# Side-chain swaps in a minibinder against Transportin 2

The site considered here, on Transportin 2 from Percomorphaceae, mixes hydrophobic side chains with charged ones and exposed loop backbone. A helical binder has to cover the nonpolar surface while accommodating the polar groups around it.

Target sequence, possibly a single domain: MEWQPDEQGLQQVLQLLKDSQSPNTVTQRAVQQKLEQLNQFPDFNNYLIFVLTRLKTEDEPTRSLSGLILKNNVKAHYQNFPPTVADFIKQECLNNIGDPSPLIRATIGELVFCCCSASYERSLLSN

Starting binder: ESYYERRIRELERAAERYREDMAEELRAAGGDRERRARIIARYRAILSEIRSAIREAERKLRQ

Computed backbone of the complex, before any changes:
């Protein structure tokens, strides 16, 4: 059974992403606090990939920002990702890797590269 | 056309787009050796993943 977002959760993530694009300093501080809070939930990364790959009608800067936040989380925490989350991210990237938008395609490519690098590092630790 | 046949075609198209993207980034990098090395490493990883996905789809097609 494939993971599906909760609609209220999705709206919270979308609001965070739109607020992240605000030049307002108070808004940016609120965004950082909310991001730290949301990063504690195991589903947060599933929401991030879903926005990048599935919400085709959402504006591309918002979708790309979702992918960039996910990339940072992969770089920092991939060793702690549940296998189901890691697999979902990889599957979504591969299913959408040829996106016709140069911005979205570049974002997916960066994410694929970061996941490969993190996966290789995990393999070395197992040896 | 089966799901896996369509999937392979989509992946081959994706690889072509990434090769074009790589060529453009290498052109922009000019003679900057470190930038070129980073570009090559990144696109090599992306294309390797696409190639693996194609091989997986080919295996499924034969089952």
């Amino acid at each position: 059974m494939e993971w599906q977002p909760d609609e209220q959760g999705l709206q919270q993530v979308l609001q965070l992403l739109k607020d992240s694009q605000s030049p307002n300093t108070v808004t940016q501080r609120a965004v950082q606090q909310k991001l730290e809070q949301l990063n504690q939930f195991p589903d947060f990364n599933n929401y991030l990939i879903f926005v990048l790959t599935r919400l085709k009608t959402e504006d591309e800067p918002t979708r790309s920002l979702s992918g960039l936040i996910l990339k940072n989380n992969v770089k920092a925490h991939y060793q702690n990702f549940p296998p189901t989350v890691a697999d979902f991210i990889k599957q979504e990237c591969l299913n959408n890797i040829g996106d016709p938008s140069p911005l979205i395609r570049a974002t997916i490519g960066e994410l694929v590269f970061c996941c490969c690098s993190a996966s290789y590092e995990r393999s070395l630790l197992s040896n | 056309e089966s799901y896996y046949e369509r999937r392979i075609r989509e992946l081959e198209r994706a690889a072509e787009r990434y090769r074009e993207d790589m060529a453009e980034e290498l052109r922009a990098a000019g003679g900057d050796r470190e930038r070129r090395a980073r570009i090559i490493a990144r696109y090599r990883a992306i294309l390797s993943e696409i190639r693996s996905a194609i091989r997986e789809a080919e295996r499924k097609l034969r089952q």

All structures are computational predictions, and all outcomes are calculated from their interfaces rather than measured. Each candidate is compared with the parent, the best design so far. Residues numbered up to 63 belong to the binder, and those cited from 90 upward belong to the target.

## 1. R7A, A14L and I50M

On binder helix 1, R7 hydrogen-bonds to target N95 and the L94 backbone. A14, and I50 on helix 2, both touch target I97. Predicted affinity falls sharply. The binder adopts a different pose, in which A7 grazes L94 and V112, L14 meets I97 and R105, and M50 has no stable partner. Losing the hydrogen bonds while reshaping the cover over I97 may dislodge it.

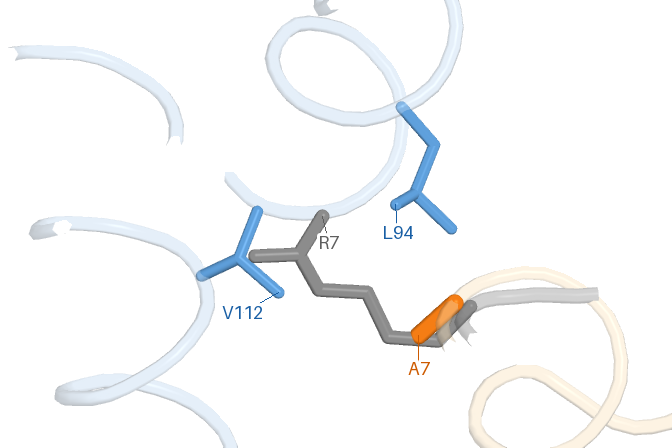
R7A near target L94 and V112, with the old binder laid onto the new pose (old side chain gray, new one orange, target residues blue). The close-ups each come from a single predicted structure, whose polar contacts are dashed; the text goes by what most predictions agree on, which may be fewer bonds.

## 2. A14F and Y18V

A14 rests against target I97, while Y18 contacts I97, R105 and G109 and hydrogen-bonds to the backbone of the first two. The pair is predicted to impair binding severely, and no reliable pose emerges. Phenylalanine may crowd the loop around I97, and valine's side chain cannot form hydrogen bonds.

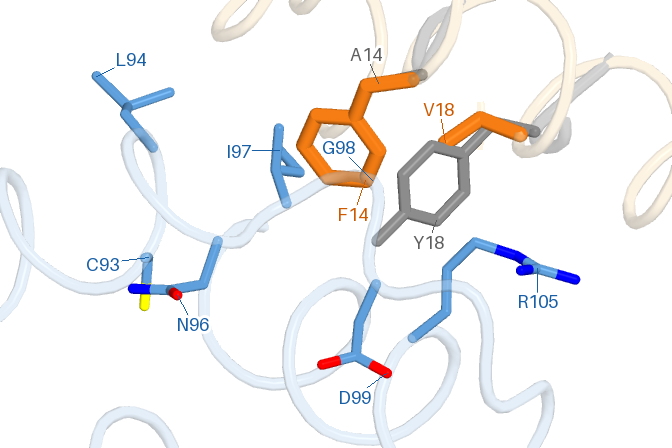
A14F and Y18V laid onto the parent's pose, near target I97, G98 and R105.

## 3. R17L and A45V

R17 hydrogen-bonds to the target G98 backbone and touches P100 and R105, bringing two positive charges together. A45, on helix 2, contacts F113. Predicted affinity rises, and this candidate becomes the parent. L17 lies against R105, and V45 reaches C116 as well as F113. Relief of repulsion and fuller nonpolar contact probably outweigh the lost hydrogen bond, though their shares cannot be separated.

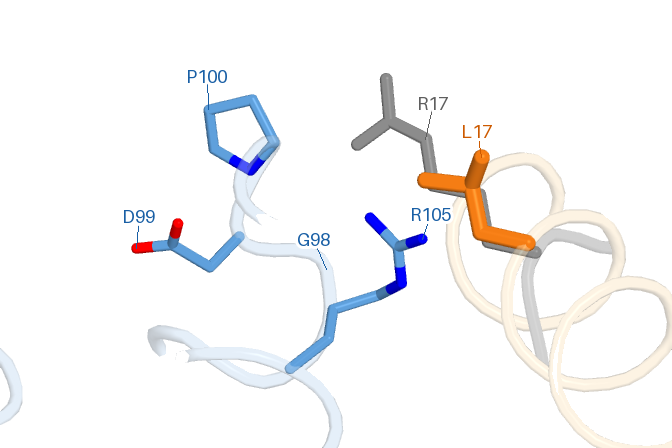
R17L beside target G98, D99, P100 and R105.

## 4. A14R, D21Y and R42Y

A14 touches target I97, D21 on helix 1 forms a salt bridge with R105, and R42 on helix 2 pairs with E110 while contacting F113. These swaps are predicted to impair binding. The binder relocates: R14 now pairs with E110, Y21 lies along F113, C116, S117 and Y120, and Y42 meets K90, L94 and C116. The new contacts apparently fail to replace the original arrangement.

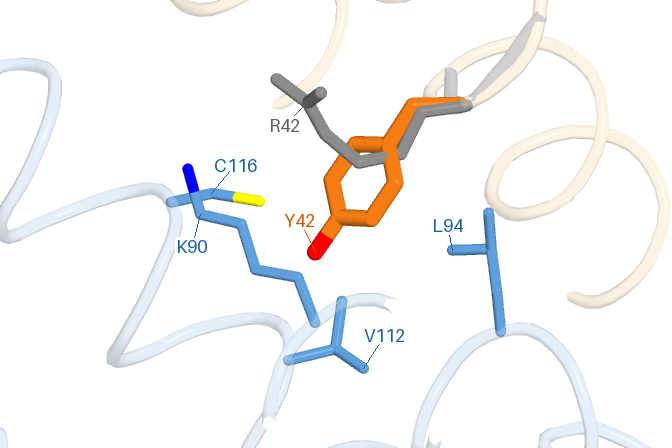
R42Y near target K90, L94, V112 and C116, with the old binder laid onto the new pose.

## 5. L11M and E49D

L11, on helix 1, only brushes target I97, whereas E49, on helix 2, lies across V112 and C116. A large drop in predicted affinity follows. M11 makes no lasting contact, and D49 retains only V112. Aspartate keeps the charge but is one methylene shorter, suggesting that reach matters at position 49.

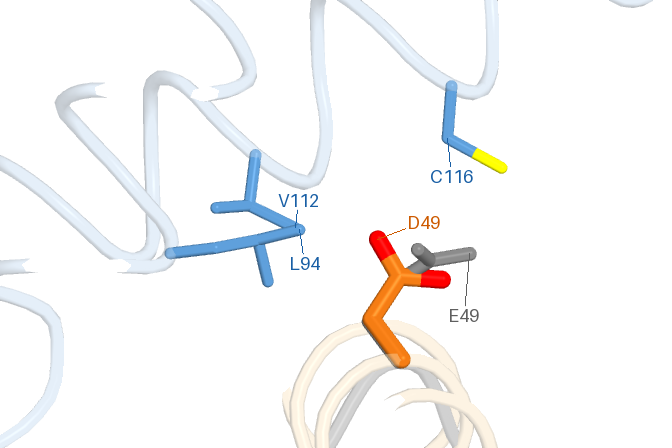
E49D beside target L94, V112 and C116.

## 6. R7L, D21N and E49R

R7 hydrogen-bonds to the target L94 backbone, D21 pairs with R105, and E49 contacts V112 and C116. Predicted affinity falls steeply, and the binder cannot be placed with confidence. The swaps remove a hydrogen-bond donor, neutralize the partner of R105 and put positive charge near K90. Any of these could contribute.

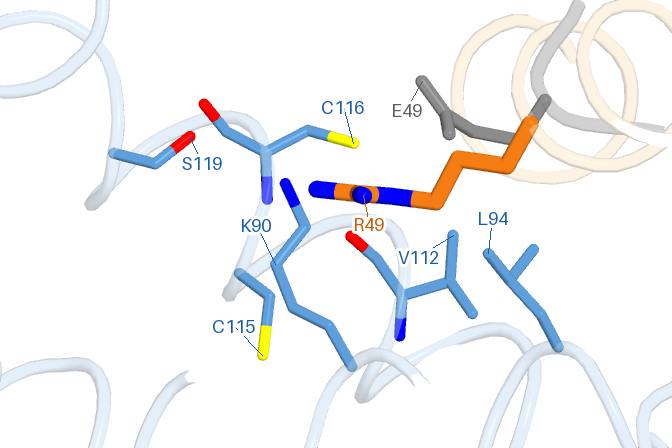
E49R laid onto the parent's pose, near target K90, L94, V112 and C116.

## 7. L11I and R42Q

L11 makes a glancing contact with target I97, and R42 touches F113 and forms a salt bridge with E110. This combination is predicted to impair binding. I11 has no consistent partner, and Q42 keeps only F113. The shorter, neutral glutamine gives up E110 entirely, a plausible source of the decline.

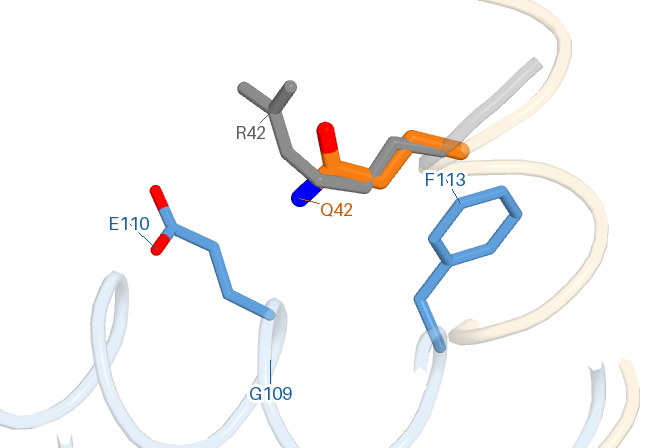
R42Q beside target G109, E110 and F113.

## 8. M22E and R38E

Neither M22 on helix 1 nor R38 on helix 2 is in steady contact with the target. The two swaps are predicted to improve binding, and both pass into the parent. Neither glutamate engages the target, and R42 loses its salt bridge with E110 while still touching that residue. The contacts do not explain the gain, which might reflect the binder's more negative charge.

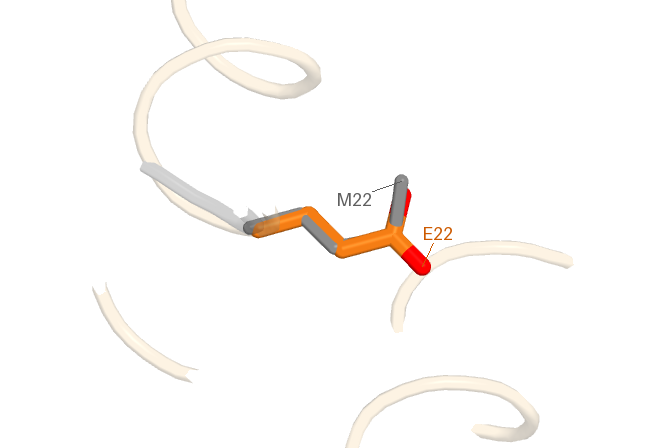
M22E, with no target residue close enough to be drawn.

## 9. A14R and R42S

A14 sits against target I97, and R42 lies over E110 and F113. Predicted affinity drops heavily, with no dependable pose. In the parent's arrangement, arginine at 14 would bring bulk and positive charge toward the loop and R105, while serine at 42 is probably too short to cover F113.

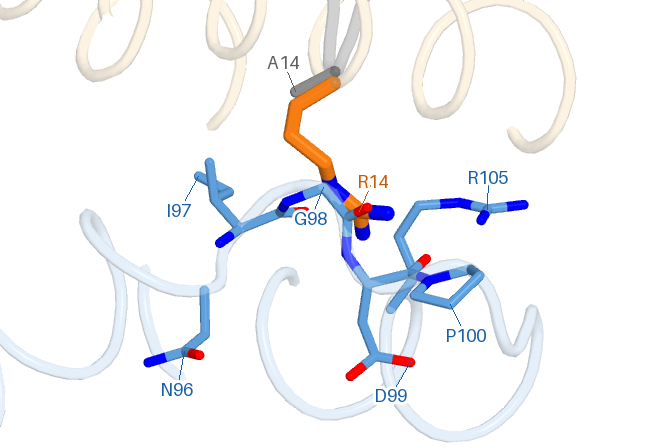
A14R laid onto the parent's pose, near target I97, G98, D99 and R105.

## 10. I46T and I50V

On helix 2, I46 covers target G109 and I50 touches I97. Predicted affinity falls. T46 gains a hydrogen bond to the G109 backbone, and V50 still reaches I97. Both side chains are smaller, and the new bond seems not to repay the loss of hydrophobic bulk.

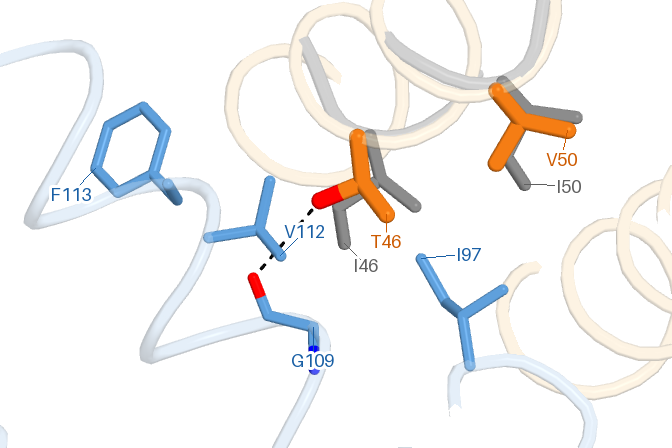
I46T and I50V beside target I97, G109, V112 and F113.

## 11. L17V, Y18F and E49D

L17 touches target R105, and Y18 hydrogen-bonds to the backbone of I97 and R105. E49 contacts V112 and C116 and, in this parent, forms a salt bridge with K90. The swaps are predicted to impair binding greatly, leaving the pose uncertain. Phenylalanine lacks tyrosine's hydroxyl, and the other two swaps shorten contacting side chains. E49D also accompanied the large decline in candidate 5, so Y18F cannot be singled out.

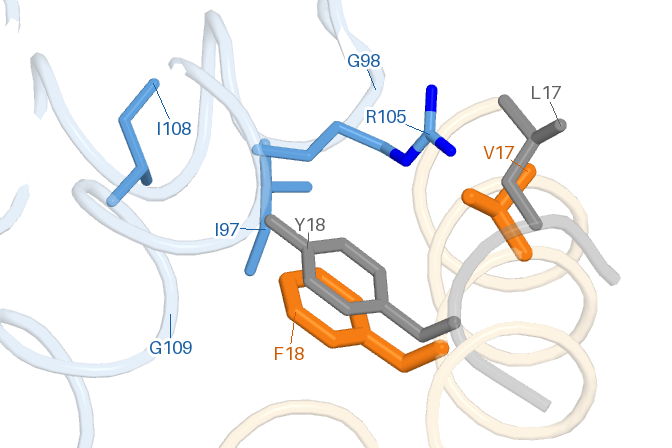
Y18F and L17V near target I97, G98, R105 and G109.

## 12. R7F, D21S and I46Q

R7 donates a hydrogen bond to the target L94 backbone, D21 pairs with R105, and I46 rests on G109. The result is a steep fall in predicted affinity, without a credible pose. Removing two polar links while putting an amide into a nonpolar contact may be more than the interface can absorb.

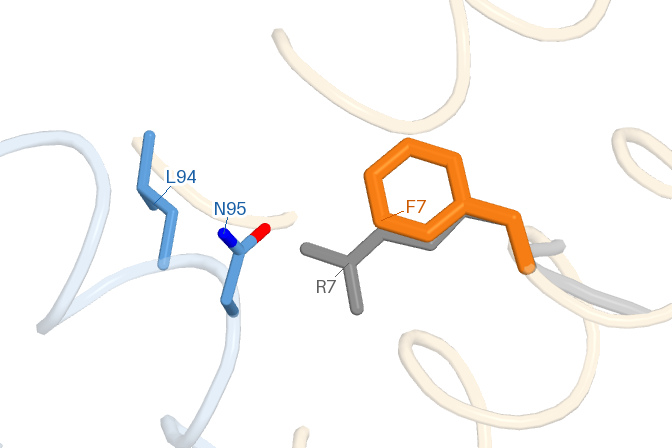
R7F laid onto the parent's pose, near target L94 and N95.

## 13. L17N and E49N

L17 lies against target R105, while E49 pairs with K90 and touches V112 and C116. Predicted affinity declines. N17 still meets R105, but N49 keeps only V112. Asparagine lacks both glutamate's charge and its length, which probably accounts for the loss of K90 and C116.

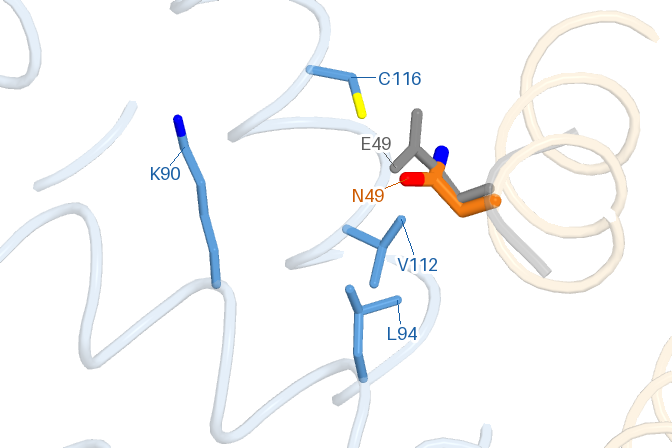
E49N beside target K90, L94, V112 and C116.

## 14. Y18R and E49D

Y18 contacts target I97, R105 and G109, with two backbone hydrogen bonds, and E49 spans K90, V112 and C116. Together the swaps are predicted to impair binding markedly, and no placement is trustworthy. Arginine at 18 could repel R105, although the shortened side chain at 49 is again a possible cause.

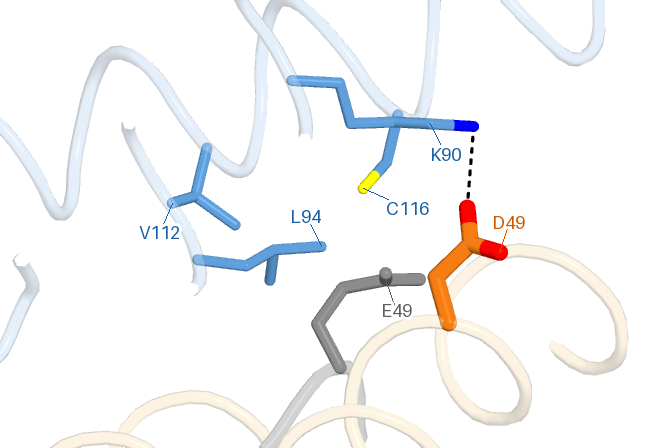
E49D near target K90, L94, V112 and C116.

## 15. L17F and V45I

L17 touches target R105, and V45 touches F113 and C116. Predicted affinity falls with this pair. F17 and I45 keep the same partners, so the contacts offer no clear explanation. Extra bulk may simply fit less well at one or both positions.

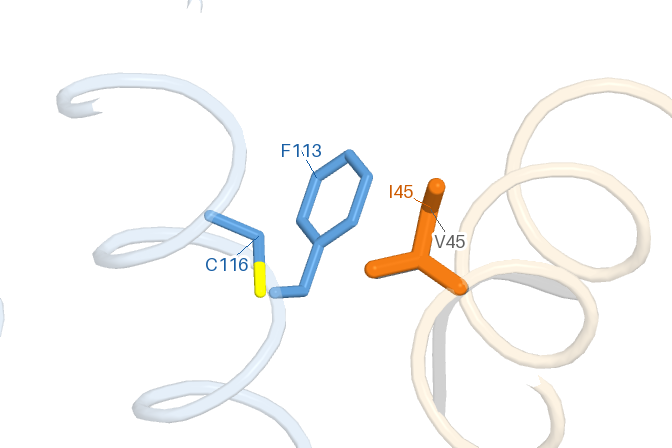
V45I beside target F113 and C116.

## 16. L11A and I46T

L11 skims target L94 and I97, and I46 covers G109. The swaps are predicted to impair binding. A11 loses touch with the target, and T46 again hydrogen-bonds to the G109 backbone. Elsewhere, R7 loses its bond to L94 and Y18 its contact with G109. Taken with candidate 10, this suggests that hydrophobic bulk serves position 46 better than a hydroxyl.

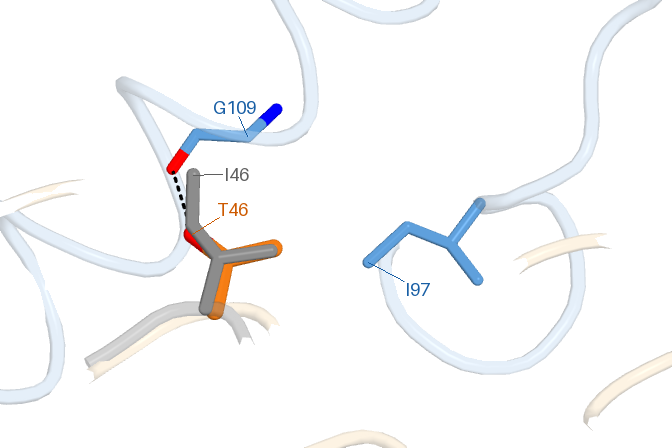
I46T beside target I97 and G109.

## 17. E16D, Y18N and A53L

E16 on helix 1 and A53 on helix 2 have no steady target partners. Y18 touches I97, R105 and G109 and hydrogen-bonds to the backbone of I97 and R105. Predicted affinity rises, and all three swaps are kept. D16 stays clear of the target, N18 preserves the bond to I97, and L53 reaches L94. I46 gains I97 and E49 trades V112 for L94, while R7 loses its hydrogen bond. Better burial of L94 and I97 may explain the gain, though no swap is isolated.

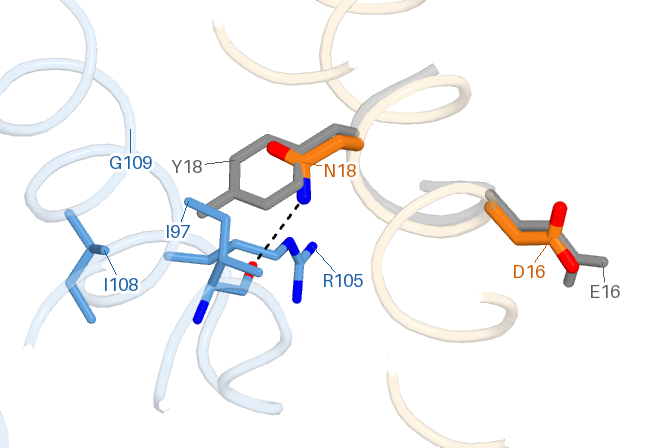
Y18N and E16D, with target I97, R105, I108 and G109.

## The final design and what the target favors

Candidate 17 is the best overall, with a confidently modelled interface and a predicted affinity far above that of the starting binder. It carries E16D, R17L, Y18N, M22E, R38E, A45V and A53L.

Final sequence: ESYYERRIRELERAADLNREDEAEELRAAGGDRERRAEIIARYRVILSEIRSLIREAERKLRQ

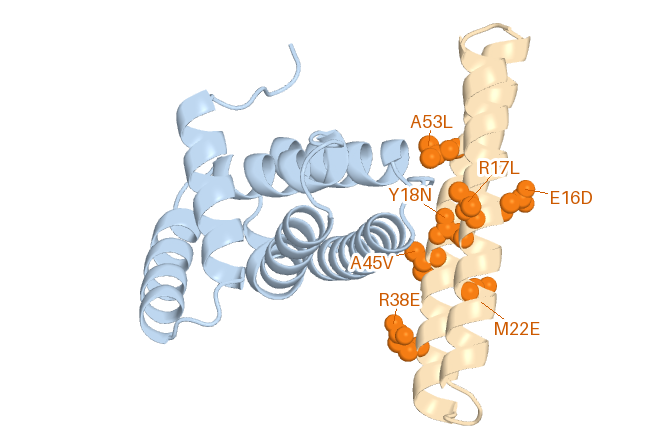
The final complex, with the target pale blue, the binder pale orange and side chains that differ from the start as orange spheres.

Because swaps always came in groups, preferences at single positions are inferences. The predictions favor nonpolar cover along the site: a small A14 with I46 and I50 around target I97, I46 also over G109, V45 against F113 and C116, and L53 against L94. Leucine at 17 suits the flank of target R105. Position 18 appears to need a neutral hydrogen-bond donor for the I97 backbone, and an aromatic ring there is dispensable in the final design.

Among charged residues, the predictions favor D21 opposite target R105 and a full-length E49 that reaches K90 while touching L94 and C116. R42 is worth keeping over E110 and F113, even without its salt bridge. Glutamates at 22 and 38 are favored as a pair, for reasons the contacts leave open.

The changes to avoid, on this computed evidence, are positive charge near target R105 or K90, bulk at binder position 14, polar side chains at 46, shorter ones at 49 and loss of the acid at 21.